The starting design is a 120-residue nanobody (VHH) modelled against a CUB domain of the Drosophila melanogaster cubilin homolog, which it meets with all three CDR loops and part of its framework.

Target: CGGIISRTSMVESPVQHTDNTLPPGSDCYWNLTAPAGYKFNIKFLFIDFEANSNCAYDGVEVFSGPIPDERYRWGRFCGRINEDLPLISIPQERGIIHSFSDDRDPSRGFRALVRVM

Starting nanobody: QVQLQESGGGLVQAGGSLRLSCAASGSTSRINTMGWYRQAPGKEREQVAGIASGGGTNYADSVKGRFTISRDNDTVYLQMNSLKPEDTAVYYCAALASWSGYDISPFQYWGQGTQVTVSS

Modelled complex:
């Protein structure tokens, strides 16, 4: 799961075919990579992870920059949200989307439109 | 739940400086990232600067070296130096919550905006 995102595309959780839920122990990284002078917008279309107080076990997070450095974590999300979803700007040519899950509770994960601009 | 109050906008001559402030109030424990966006007439809203709770900062290329974002608890500041007429816009404070739990709460909050006008 994961990969390199270098053009405008839909990014979404890999889900089990049988019920469209996250497999146990998901840990996926998408590297947003573009030439210098480009930037990214990330528009989440839904977020569906088991809720917890710090999204410590399940969720999706976004980093600005080329590594998942905690200082540059722009957001971390969990819960079941289909409205008023985040729009995140990454004003540079490198970023990371990271999704993770540690249990078997059925959740759909996320879907986001990543625009390269 | 979260309210953002901007202040510090106004009219300034090119080359001048302004300092914007944005205070967050309400249920602020969920706020991870605060920052500033701007929108000039007829243009899309664009990010100007942001600061994450871990201290990392990002800037649009057009303002690097001239603008500085800083944060003190739930108040974020934007020091704008060497202002140019193209910086004229409505500036919006924004906050991004990192977790919502079971509540139907927005992940993203916006202020009402403050006008910055730079005359030549």
């Amino acid at each position: 799961c994961g990969g390199i995102i270098s053009r405008t595309s839909m990014v979404e959780s890999p889900v089990q075919h049988t019920d469209n839920t996250l497999p146990p122990g998901s840990d996926c990284y998408w590297n947003l990579t573009a030439p210098a002078g480009y930037k990214f917008n990330i528009k989440f279309l839904f977020i569906d992870f088991e809720a917890n107080s710090n999204c410590a076990y399940d969720g999706v997070e976004v980093f600005s920059g080329p590594i998942p450095d905690e200082r540059y974590r722009w957001g971390r999300f969990c819960g079941r949200i289909n409205e008023d979803l985040p729009l995140i700007s990454i004003p540079q040519e490198r970023g990371i989307i990271h999704s993770f899950s540690d249990d078997r509770d059925p959740s759909r994960g996320f879907r986001a439109l990543v625009r390269v601009m | 739940q979260v309210q953002l109050q901007e202040s510090g906008g106004g009219l300034v001559q090119a080359g001048g400086s302004l300092r914007l402030s944005c205070a967050a109030s309400g249920s602020t424990s969920r706020i991870n990232t605060m920052g500033w966006y701007r929108q000039a007439p007829g243009k899309e809203r664009e990010q100007v600067a942001g600061i994450a709770s871990g201290g990392g900062t990002n800037y649009a290329d057009s303002v690097k070296g001239r603008f500085t974002i800083s944060r003190d608890n739930d108040t974020v500041y934007l020091q704008m130096n060497s202002l140019k007429p193209e910086d004229t816009a409505v500036y919006y404070c924004a906050a991004l919550a990192s977790w919502s739990g079971y509540d139907i709460s927005p992940f993203q909050y916006w202020g009402q905006g403050t006008q910055v006008t730079v005359s030549s």

Residues are numbered sequentially along each chain, without an antibody numbering scheme. Much of the interface gathers around target W74, a strand residue. Binder N32 and T33 hydrogen-bond to its backbone, while T33, A52 and N58 pack against it. In CDR3, L96 and F107 cover a hydrophobic patch formed by target F77, I81, P86 and I88, and framework Q47 rests on target S89 and P91.

All structures and binding outcomes described here are computational estimates, and none has been measured. Each round tests one mutation on the baseline, the best design so far.

## Round 1: L96F

Binder L96, in CDR3, lies against target F77 and I88. Replacing it with phenylalanine is computed to be unfavorable, and the starting design remains the baseline. The variant cannot be placed reliably, so its contacts are unknown, but a rigid ring may fit this space less well than leucine.

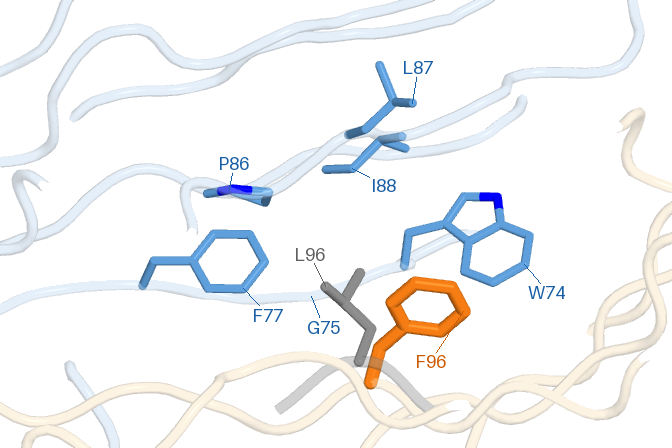
L96F near target F77 and I88, with the old side chain in gray, the new one in orange and target residues in blue. Only one of the repeated predictions is pictured each time, with dashes for its possible hydrogen bonds; the description keeps to bonds found in a majority of the models.

## Round 2: Y102D

Y102D exchanges a CDR3 tyrosine that rests on target A51 for aspartate. The variant scores above the baseline and replaces it. D102 only grazes A51, and binder W99 loses its packing against target C78. These reduced contacts do not explain the gain, although a largely exposed position might suit a small charged residue.

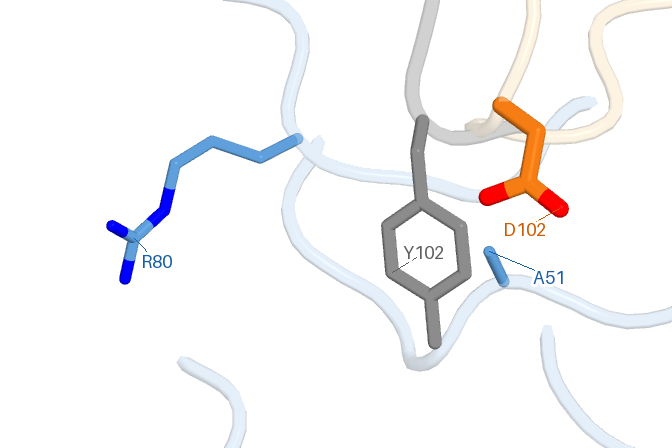
Y102D with target A51 and R80.

## Round 3: N32D

In CDR1, N32 hydrogen-bonds to the backbone of target R73 and W74. With aspartate in its place, the design scores below the baseline, and the mutation is dropped. No dependable pose emerges. Aspartate is close to asparagine in shape, so the likely cost is its charge or its inability to donate a side-chain hydrogen bond.

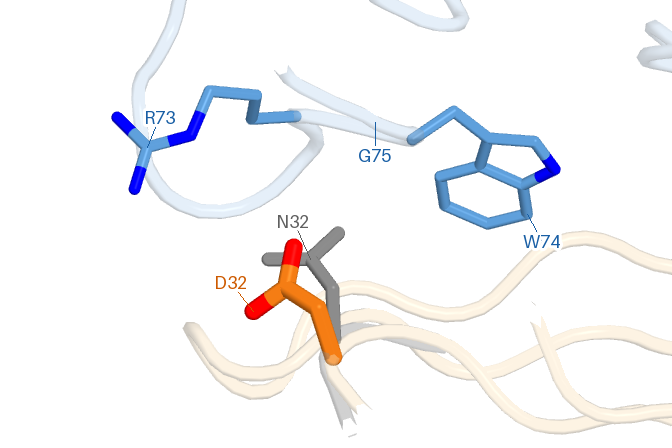
N32D beside target R73, W74 and G75.

## Round 4: G56Y

G56Y adds an aromatic side chain to a CDR2 glycine whose backbone hydrogen-bonds to that of target R71. This is computed to be strongly unfavorable, so glycine stays. The variant's placement is uncertain; the loop may need glycine's conformational freedom, or may lack room for a ring.

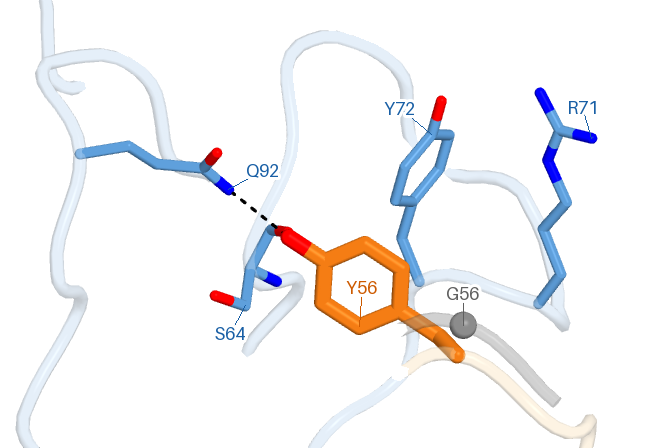
G56Y with target S64, R71, Y72 and Q92.

## Round 5: D102I

Binder D102, in marginal contact with target A51, is changed to isoleucine. The result scores below the baseline, which keeps aspartate. I102 makes equally little contact with A51, so the contacts offer no explanation. Since aspartate outscores both tyrosine and isoleucine, a readily solvated residue may be preferred here.

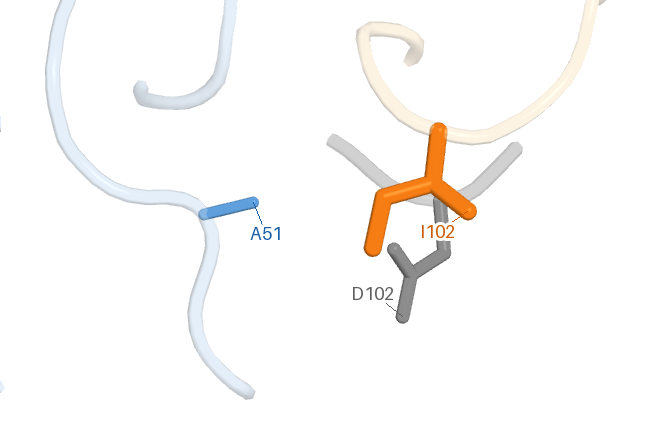
D102I next to target A51.

## Round 6: A52Q

A52, in CDR2, sits against target W74. Lengthening it to glutamine gives a design that scores far below the baseline and is set aside. There is no trustworthy pose to inspect, but a space suited to a methyl group probably cannot hold a longer polar side chain.

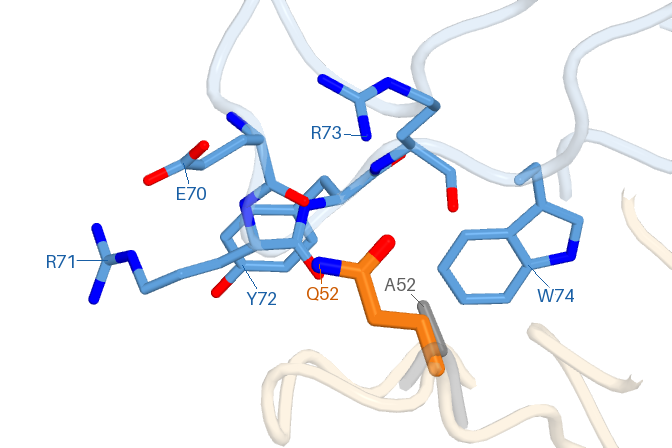
A52Q laid onto the earlier design's pose, near target Y72, R73 and W74.

## Round 7: F107K

F107K puts lysine in place of the CDR3 ring that covers target F77, I81 and P86. The mutation is computed to be highly unfavorable and is not kept. Although the new arrangement is unresolved, lysine would plausibly give up broad nonpolar packing while bringing a charge onto a hydrophobic surface.

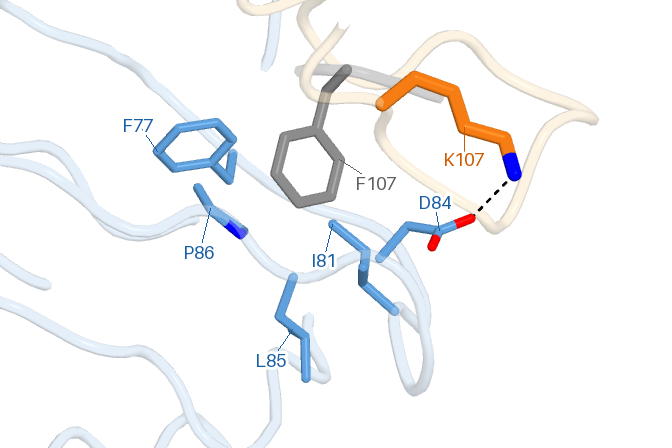
F107K among target F77, I81, D84, L85 and P86.

## Round 8: L96R

Binder L96, still touching target F77 and I88, is now changed to arginine. This variant scores far below the baseline, and leucine is retained. It has no reliable pose. The penalty is larger than for phenylalanine, which suggests that burying a charge adds to the cost of a poor fit.

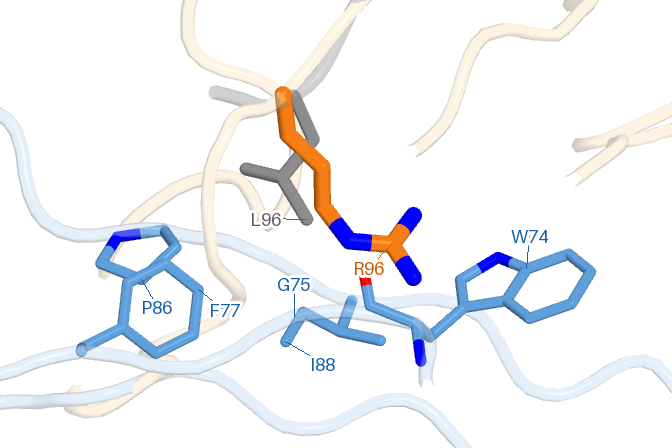
L96R superimposed on the earlier design's pose, with target W74, F77 and I88.

## Round 9: W99L

In the baseline, CDR3 residue W99 shares a backbone-to-backbone hydrogen bond with target C78. Substituting leucine is computed to be unfavorable, so tryptophan remains. The variant cannot be positioned with confidence. Leucine could form the same backbone bond, so that contact does not explain the result; the indole may help shape the loop.

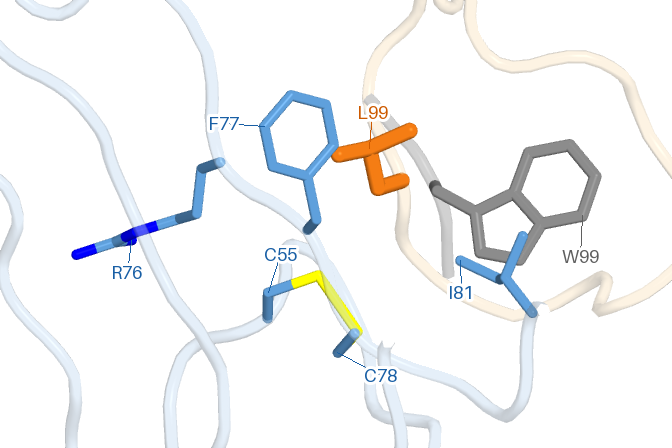
W99L near target C55, R76, F77 and C78.

## Round 10: N58A

N58, in CDR2, hydrogen-bonds to target S64 and Q92 and lies against W74 and P91. N58A removes its amide group. The variant scores far above the baseline and is carried forward, with Y102D already in place.

A58 packs against target W74, P91 and Q92, and contacts shift elsewhere. Binder Y37 gains a hydrogen bond to target S89, binder A52 reaches target Y72, and binder D61 bonds to the backbone of target G37, while binder L96 loses contact with target F77. The smaller side chain probably lets the nanobody settle differently, gaining more across the interface than the amide's hydrogen bonds supplied.

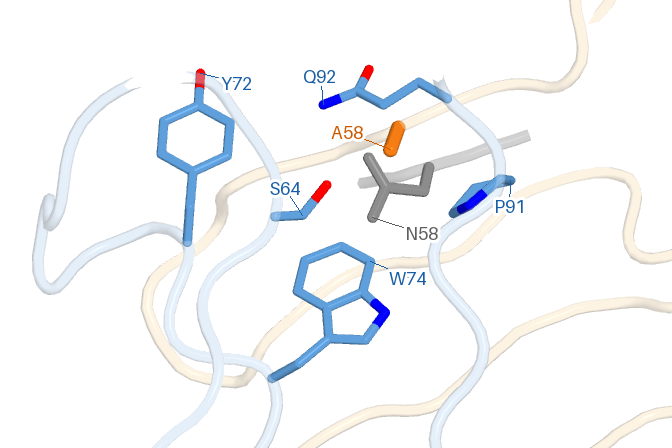
N58A with target S64, Y72, W74, P91 and Q92.

## Round 11: T33L

T33L alters a CDR1 threonine that both packs against target W74 and hydrogen-bonds to its backbone. It is computed to be strongly unfavorable, leaving the baseline as it is. No credible pose is obtained, but leucine lacks the hydroxyl and is bulkier, so it may both lose the bond and crowd W74.

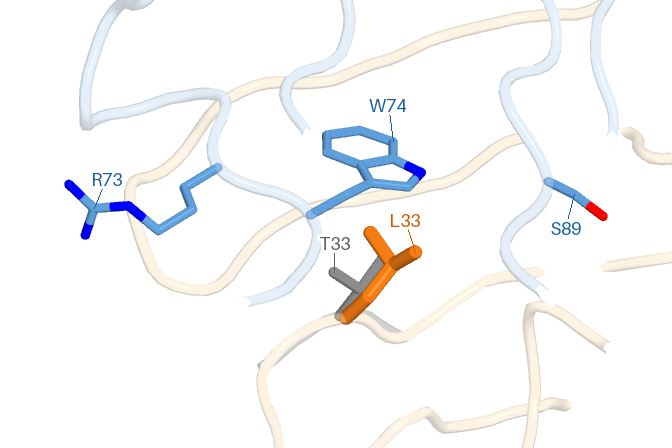
T33L laid onto the earlier design's pose, beside target R73, W74 and S89.

## Round 12: L96I

Binder L96, which now packs only against target I88, is exchanged for its isomer isoleucine. The design scores below the baseline and is discarded. I96 nevertheless touches both F77 and I88, and binder Q108 gains a hydrogen bond to the backbone of target L87, so the contacts do not account for the decline. Together with the phenylalanine and arginine results, this suggests a preference for leucine's particular shape.

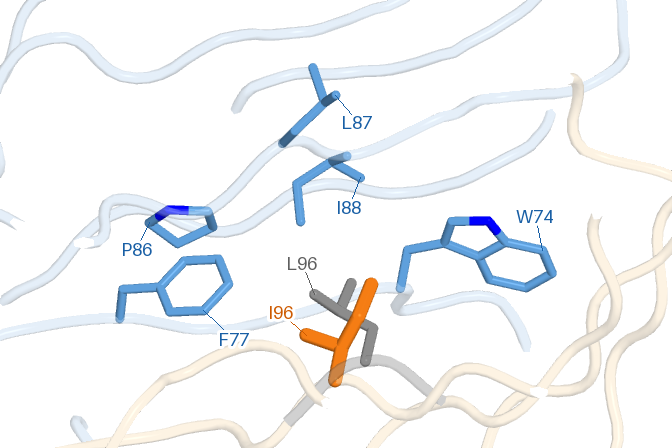
L96I with target F77, L87 and I88.

## Round 13: N32S

N32S shortens the CDR1 residue that bonds to the backbone of target R73 and W74. The mutation is computed to be favorable and joins the baseline. S32 keeps only the bond to W74. A compact, neutral hydroxyl may sit more easily against this backbone than either asparagine's amide or aspartate's carboxylate.

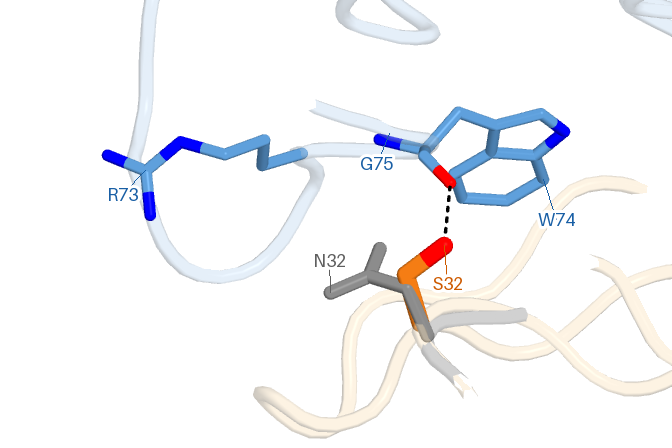
N32S alongside target R73, W74 and G75.

## Round 14: A58N

Binder A58, in contact with target W74, P91 and Q92, is returned to asparagine. The reversion scores far below the baseline, so alanine stays. N58 recovers its bonds to target S64 and Q92, and binder L96 again meets target F77. However, the baseline's salt bridge between binder E46 and target K39 disappears, as does the bond from binder D61 to target G37. D61 also moves away from the like-charged target E93, but apparently this relief does not compensate. As in round 10, a small residue at position 58 seems to let the framework engage.

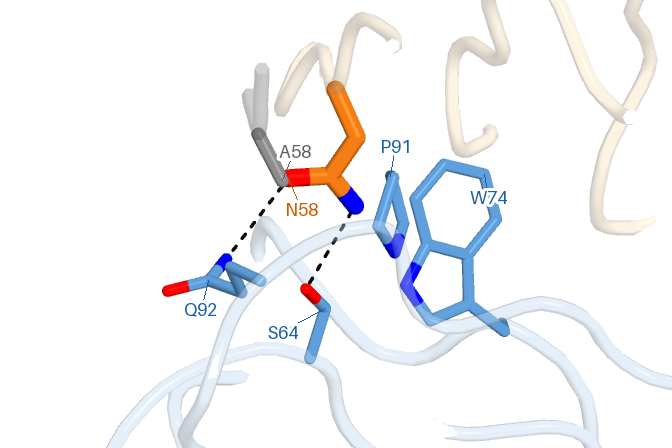
A58N near target S64, W74, P91 and Q92.

## Round 15: Y59R

Y59, in CDR2, only brushes target P91 and Q92. With arginine there, the design scores about level with the baseline, which is retained. R59 is just as peripheral, which probably explains why so different a side chain matters so little.

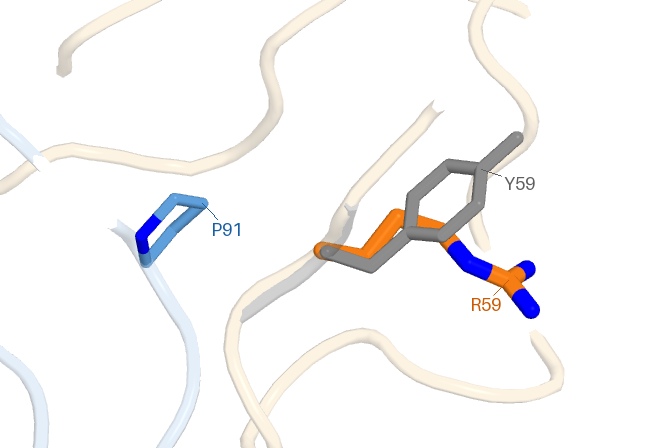
Y59R beside target P91.

## Round 16: S32K

S32K replaces the binder serine bonded to the backbone of target W74 with lysine. The change is computed to be highly unfavorable and is not adopted. Its pose is uncertain, but the four residues seen at this position suggest that the site suits a short, uncharged hydrogen-bonding group.

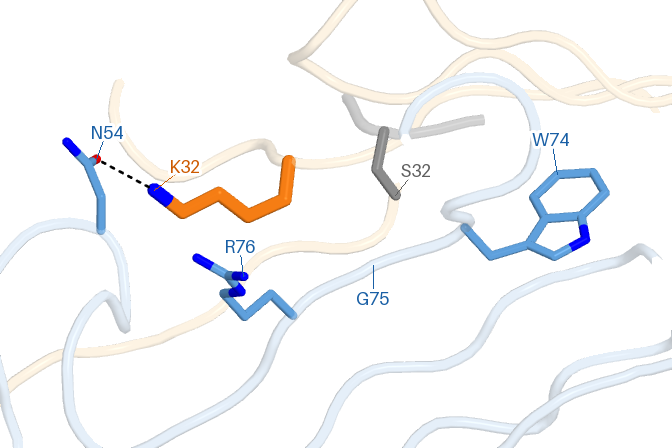
S32K with target N54, W74, G75 and R76.

## The resulting design

The best design is the baseline established in round 13. It carries N32S/N58A/Y102D, scores far above the starting design and has a confidently predicted interface.

Final nanobody: QVQLQESGGGLVQAGGSLRLSCAASGSTSRISTMGWYRQAPGKEREQVAGIASGGGTAYADSVKGRFTISRDNDTVYLQMNSLKPEDTAVYYCAALASWSGDDISPFQYWGQGTQVTVSS

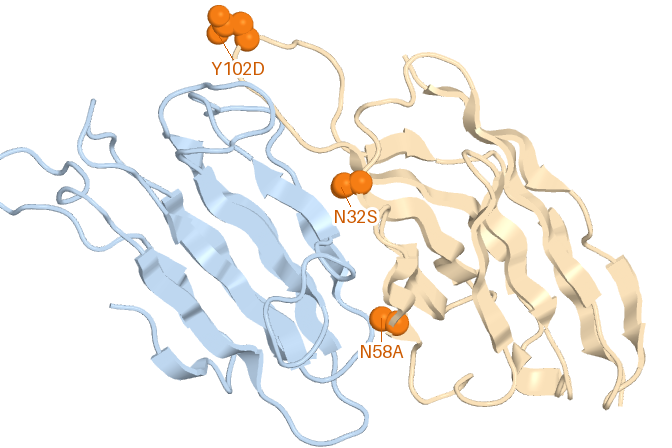
The whole final complex, with the target in pale blue, the binder in pale orange and the side chains of N32S/N58A/Y102D as orange spheres.

The predictions favor a binder that approaches target W74 and its neighbors with small residues: hydroxyl-bearing S32 and T33 to bond to the target backbone, A52 and A58 for close packing, and G56 against the backbone of target R71. Alanine at 58 also accompanies framework contacts from binder Y37, E46 and D61 to target S89, K39 and G37, respectively, although none of these is tested by its own mutation.

In CDR3, the predictions favor leucine at 96 and phenylalanine at 107 over the target's hydrophobic patch, and tryptophan at 99, which in the final model lies against target N54 and C55. At the binder's edge, aspartate is preferred at 102, while position 59 accepts tyrosine or arginine. The changes to avoid are added bulk around target W74 and R71, charge at binder positions 32, 96 or 107, and asparagine at 58, whose local hydrogen bonds appear to come at the expense of the wider fit.